The target is 1,3-propanediol dehydrogenase from a bioreactor metagenome, possibly a single domain of it.

Target sequence: MPVSYQQKTAESREKVHNYQCLAGIAFDNVGLGMAHGISHAIGGMFDLGHGLANAIALPYVLEYNAQDHLVKEKLDRLARSINQPDFCVAIKNLNRALNIPTSFKDAGISKQLFEDNFKLLVENSLKGSTRVNPVKASEQDMANLLNSIFHGKEF

Starting minibinder: SSAEILAMYAELLPLIFELVHLIMVQVTQKPSSEANRRRIDELEREIVALYRRIVRLKRRYQRARRRQ

All structures and outcomes here are model predictions, not experimental results.

## Variant 1: Arg52Phe

Arg52Phe had no real effect on predicted binding. Arg52, in the binder's second helix, had hydrogen-bonded to the backbone of target Ser81. Phenylalanine lay against Ser81 and Ile82 instead, while binder Tyr51 lost touch with target Ala90. The trade apparently came out even, so the starting design remained the current lead.

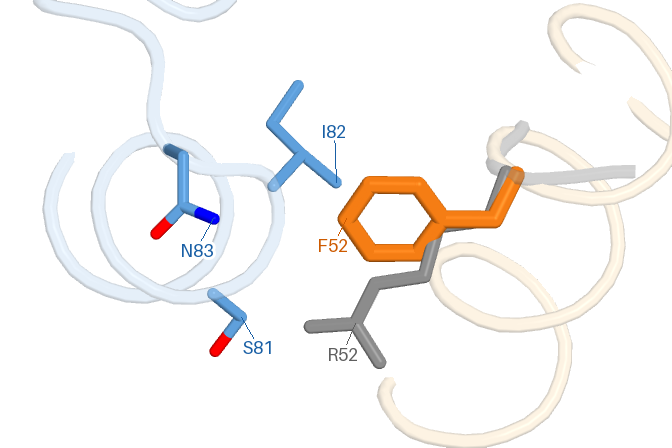
Arg52Phe near target Ser81, Ile82 and Asn83, with the old side chain gray, the new one orange and target residues blue. Only one of the repeated predictions is pictured each time, with dashes for its possible hydrogen bonds; a bond that most other predictions lack is treated as absent in the text.

## Variant 2: His21Gln

For the His21Gln variant, computed affinity stayed level with the current lead. In the first helix, His21 had hydrogen-bonded to the backbone of target Gly31, in a loop. Glutamine only grazed Val30 and Gly31, and binder Phe17 lost contact with target Phe27. The histidine's bond seemed dispensable, and the change was not kept.

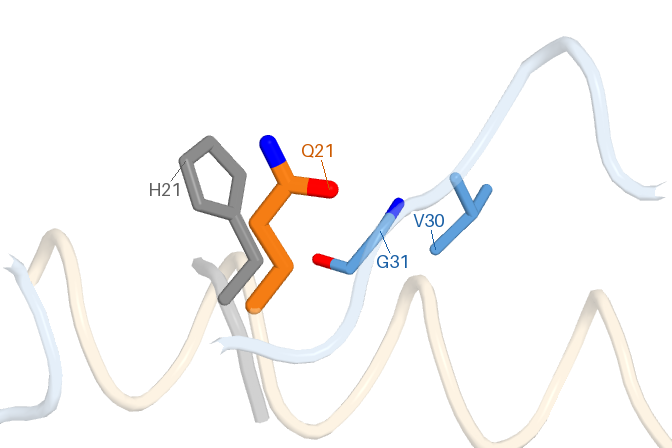
His21Gln beside target Val30 and Gly31.

## Variant 3: Arg52Gln

From what the model said, Arg52Gln likely left binding unchanged. Glutamine kept the hydrogen bond to the target's Ser81 backbone, suggesting that arginine's charge added little. Arg52 stayed.

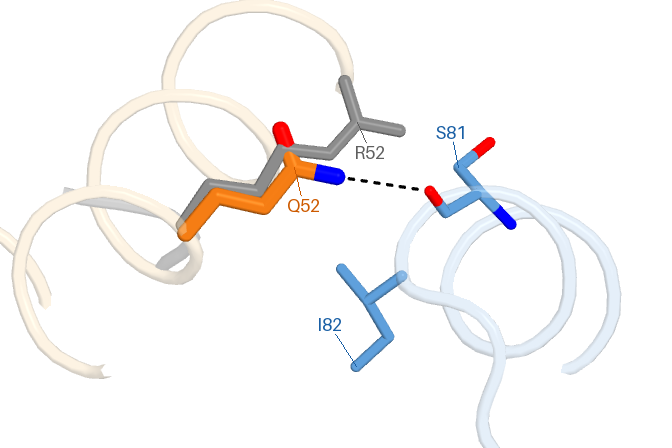
Arg52Gln beside target Ser81 and Ile82.

## Variant 4: Ala10Ser

Relative to the current lead, Ala10Ser made the modelled interaction neither stronger nor weaker. Ala10, in the first helix, had rested on target Ile25, which serine only brushed. A hydroxyl has little to offer a hydrocarbon side chain, and alanine was retained.

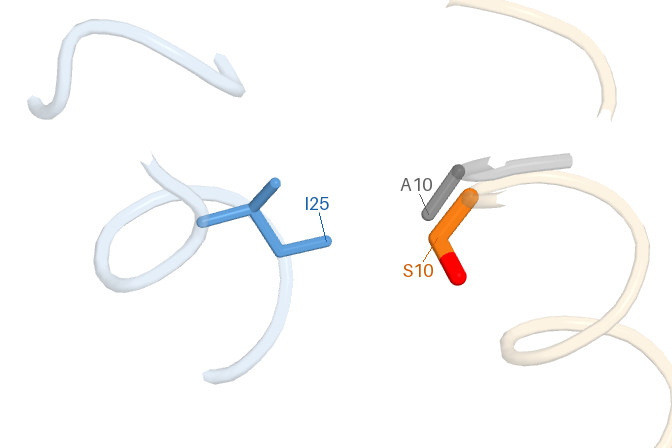
Ala10Ser next to target Ile25.

## Variant 5: Phe17Tyr

Phe17Tyr was favorable for predicted binding. Midway along the first helix, Phe17 had nestled among target Phe27, Leu32, Ala35, Asn54 and Leu58. Tyrosine kept the hydrophobic contacts and hydrogen-bonded to the Asn54 backbone. The likely explanation is that its ring still filled the greasy site while its hydroxyl found a polar partner. This became the current lead.

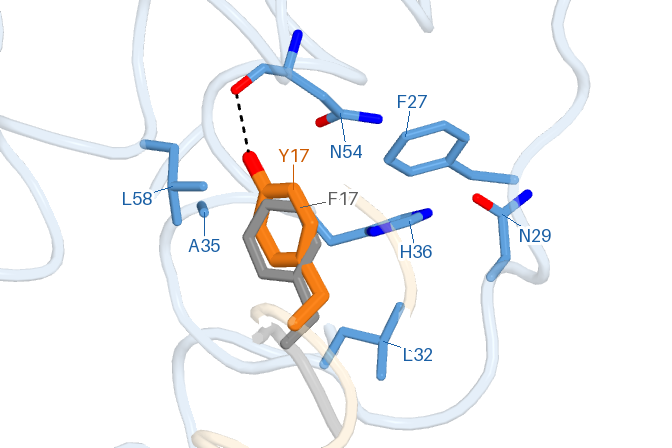
Phe17Tyr among target Phe27, Leu32, Ala35, Asn54 and Leu58.

## Variant 6: Val27Lys

With Val27Lys, predicted affinity rose. Near the end of the first helix, Val27 had touched target Leu70, whereas lysine formed a salt bridge with Asp68 in a target loop. The change also removed a beta-branched residue, a type that suits helices poorly, so the new contact need not explain the gain. Lys27 was carried forward alongside Tyr17.

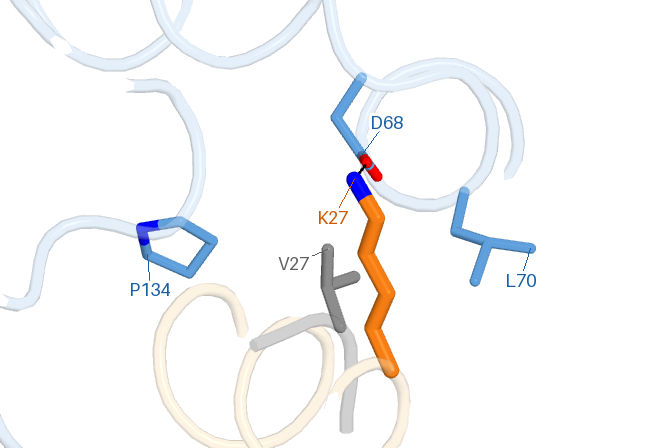
Val27Lys near target Asp68, Leu70 and Pro134.

## Variant 7: Tyr9Phe

According to the model, Tyr9Phe probably had no effect on binding. Tyr9, early in the first helix, had sat against target Leu94, Leu98 and Ile100 and hydrogen-bonded to Asn95. Phenylalanine gave up Asn95 but kept the nonpolar neighbors and reached Leu22, while binder Ile54 lost contact with target Leu94. The ring probably mattered more than the hydroxyl. The current lead kept Tyr9.

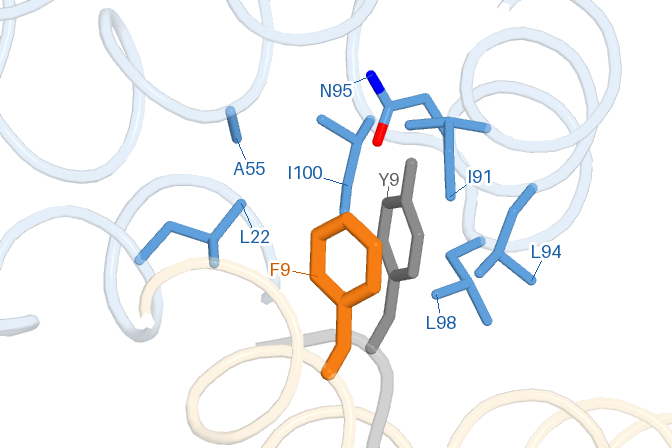
Tyr9Phe among target Leu22, Leu94, Asn95, Leu98 and Ile100.

## Variant 8: Ile23Leu

Ile23Leu left the computed interaction about as strong as the current lead's. This first-helix isoleucine had touched target Leu70, Val71 and Lys74, and leucine held on to Val71 and Lys74. The patch seemed to accept either shape, and Ile23 remained.

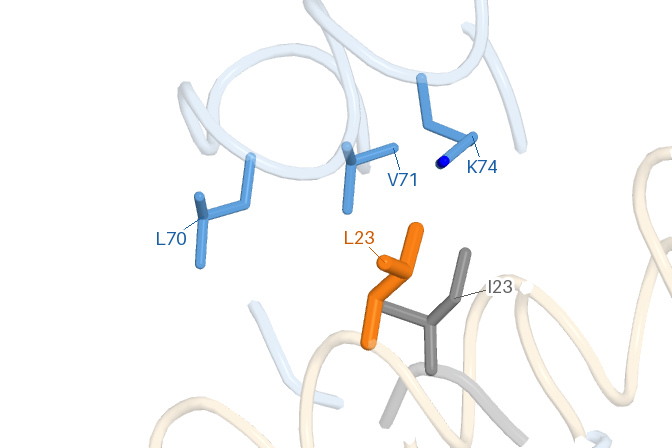
Ile23Leu against target Leu70, Val71 and Lys74.

## Variant 9: Arg52Met

Arg52Met was neutral in the prediction. Methionine exchanged the hydrogen bond to target Ser81 for nonpolar contact with Ile82. Elsewhere, binder Ser2 gained a hydrogen bond to target Glu14. This brought no evident net benefit, and the change was dropped.

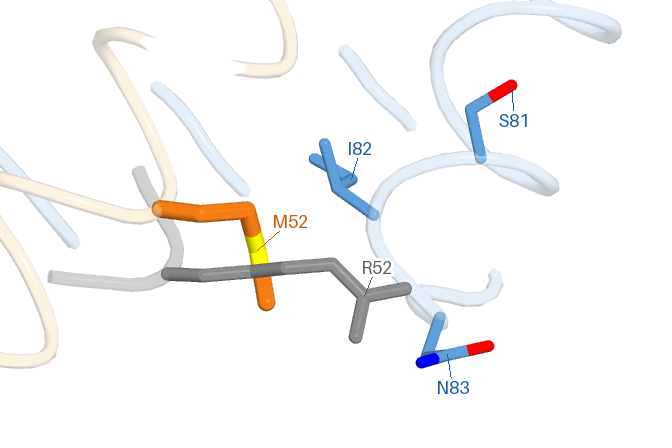
Arg52Met near target Ser81, Ile82 and Asn83.

## Variant 10: Leu6Ile, Tyr17Arg, Ile40Val, Glu44Asn

For the variant combining Leu6Ile, Tyr17Arg, Ile40Val and Glu44Asn, predicted affinity fell sharply. Arg17 touched only target Leu32, losing tyrosine's packing with Ala35, Asn54 and Leu58 and its hydrogen bonds to the target backbone. In the second helix, Asn44 still met target Leu78 but lacked glutamate's salt bridges to Lys74 and Arg77.

The other shifts looked milder. Binder residue 6 moved from target Ile100 to Asn18 and Leu98, and Val40 leaned on target Lys74, which Ile40 had only skimmed. Putting a charge in a hydrophobic site and removing the salt bridges are both plausible causes, but the changes came together, so none can be singled out. All were discarded.

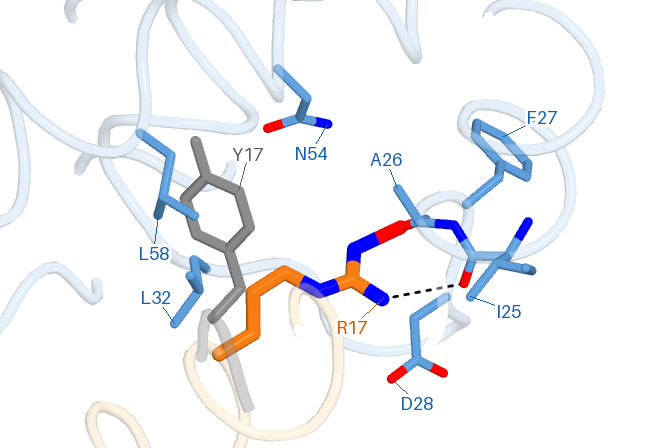
Tyr17Arg with target Phe27, Leu32, Asn54 and Leu58.

## Variant 11: Lys27Ala

The model suggested that Lys27Ala made no real difference to binding. The salt bridge to target Asp68 vanished, and alanine hardly reached Leu70. Binder Glu44 gained packing with target Arg77, while binder Tyr17 lost packing with target Asn54. The bridge therefore looked optional, and the earlier gain may have owed more to removing valine. Lys27 stayed in the current lead.

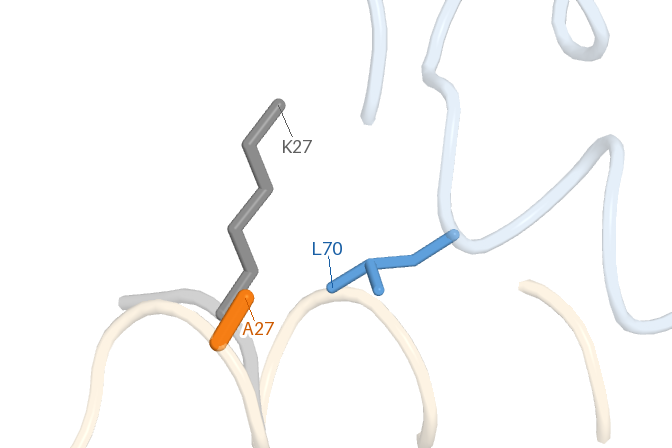
Lys27Ala near target Leu70, with the old binder laid onto the new pose.

## Variant 12: Arg52His

Compared with the current lead, Arg52His neither strengthened nor weakened the predicted interaction. Histidine rested on target Ile82 without the bond to Ser81. With charged, polar, aromatic and aliphatic residues all faring alike, this position appeared permissive. Arg52 was retained.

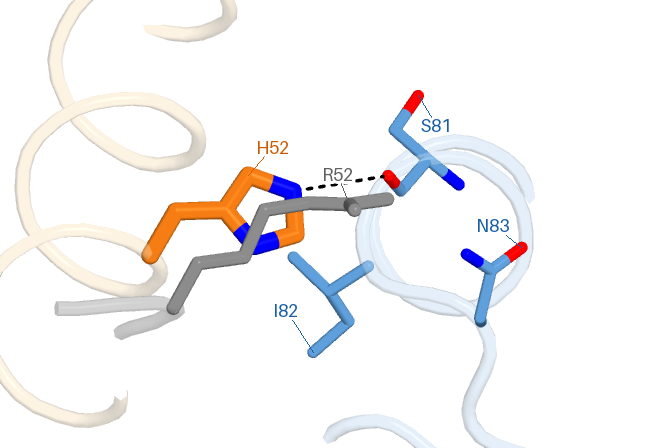
Arg52His near target Ser81, Ile82 and Asn83.

## Variant 13: Val20Gly

Val20Gly was unfavorable for modelled binding. In the current lead, this first-helix valine had sat against target Asn65, and glycine made no lasting contact. Losing the side chain probably left a gap, and glycine's flexibility may also have loosened the helix. Val20 was kept.

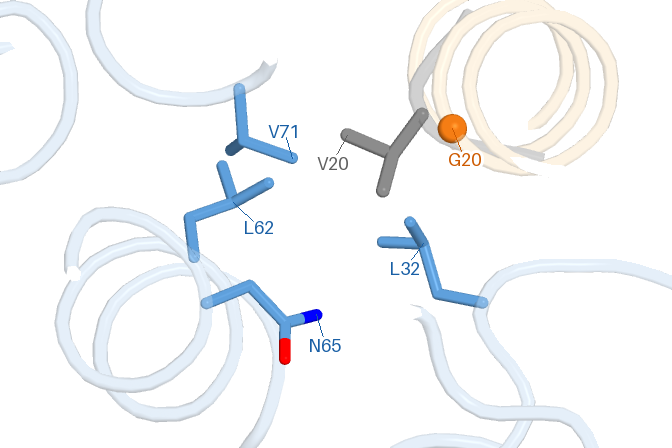
Val20Gly amid target Leu32, Leu62, Asn65 and Val71.

## Variant 14: Lys27Arg

For Lys27Arg, expected affinity held steady. Arginine preserved the salt bridge to target Asp68 and also touched Leu70. Lysine, alanine and arginine all favor helices more than valine does, which may be why they performed alike. The current lead was unchanged.

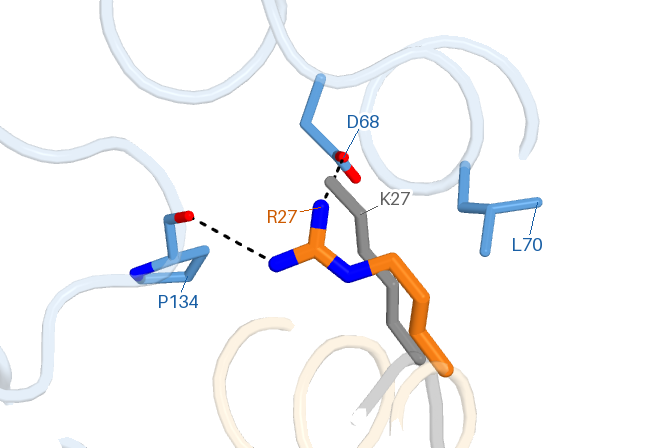
Lys27Arg near target Asp68, Leu70 and Pro134, with the old binder laid onto the new pose.

## Variant 15: Tyr9His, Pro14Arg, His21Tyr, Met24Tyr

From what the model said, Tyr9His, Pro14Arg, His21Tyr and Met24Tyr together likely enhanced binding. All lay in the first helix. His9 kept the contacts with target Leu94, Leu98 and Ile100 and the hydrogen bond to Asn95, and added packing and a hydrogen bond with Tyr19. Arg14 touched target Phe27, as proline had, and also reached Val30.

Tyr21 gave up the bond to target Gly31 and settled against Leu32 and Val132. Where Met24 had met target Asn65 and Pro134, Tyr24 lay along the loop of Val132, Asn133 and Pro134. Binder Leu13 also picked up target Leu58, and binder Tyr17 gained another hydrogen bond to target Asn54 while losing the one to the Leu58 backbone.

Broader aromatic coverage of the loops could have helped, as could removing a mid-helix proline, but no change was isolated. The whole set entered the current lead.

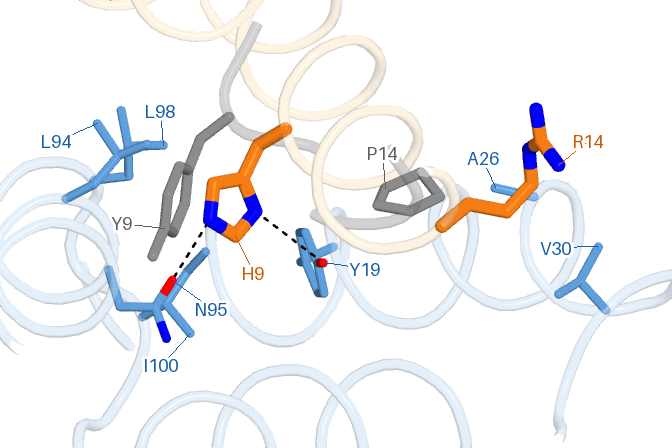
Tyr9His and Pro14Arg with target Tyr19, Val30, Leu94, Asn95, Leu98 and Ile100.

## Variant 16: Val20Gln

Relative to the current lead, Val20Gln left the computed interaction about the same. Val20 had by now been resting on target Pro134. Glutamine kept that contact, reached Leu62 and hydrogen-bonded to Asn65, while binder Lys58 gained contact with target Ala97. Taken with the glycine result, this suggested that the position needed a side chain, though not necessarily a nonpolar one. Val20 stayed.

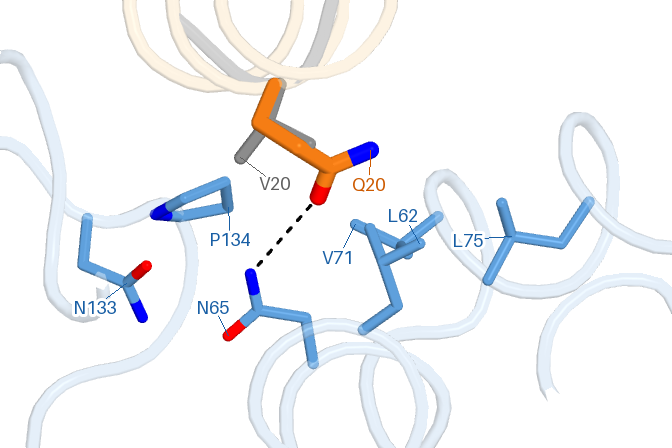
Val20Gln among target Leu62, Asn65 and Pro134.

## What this target wants

The best design was variant 15, carrying Tyr9His, Pro14Arg, Phe17Tyr, His21Tyr, Met24Tyr and Val27Lys. It was predicted to bind far better than the start, with a confidently modelled interface.

Final sequence: SSAEILAMHAELLRLIYELVYLIYVQKTQKPSSEANRRRIDELEREIVALYRRIVRLKRRYQRARRRQ

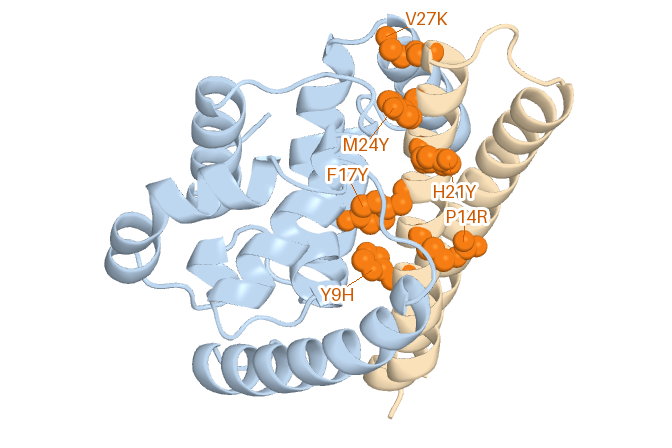
The final complex, with the target pale blue, the binder pale orange and side chains that differ from the start as orange spheres.

The predictions favored a largely hydrophobic first-helix face, with binder Leu13, Ile16 and Tyr17 covering target Phe27, Ala55, Leu58, Leu62 and Phe87. Tyrosine at 17 had the clearest support, pairing a ring with a hydrogen bond to target Asn54. Rings suited binder position 9, and a branched aliphatic residue suited 23. Tyr21 and Tyr24 on the target's loops were favored only as part of a set with His9 and Arg14.

On the second helix, binder Ile47, Val48, Tyr51 and Ile54 covered target Leu78, Ile82, Phe87 and Leu94, though they were never varied. Binder Glu44 complemented target Lys74 and Arg77. Position 52 accepted everything tried, and 27 did as well with alanine or arginine as with lysine.

The predictions argued against glycine at binder position 20, valine at 27, and the combination that put arginine at 17 while removing the acid at 44.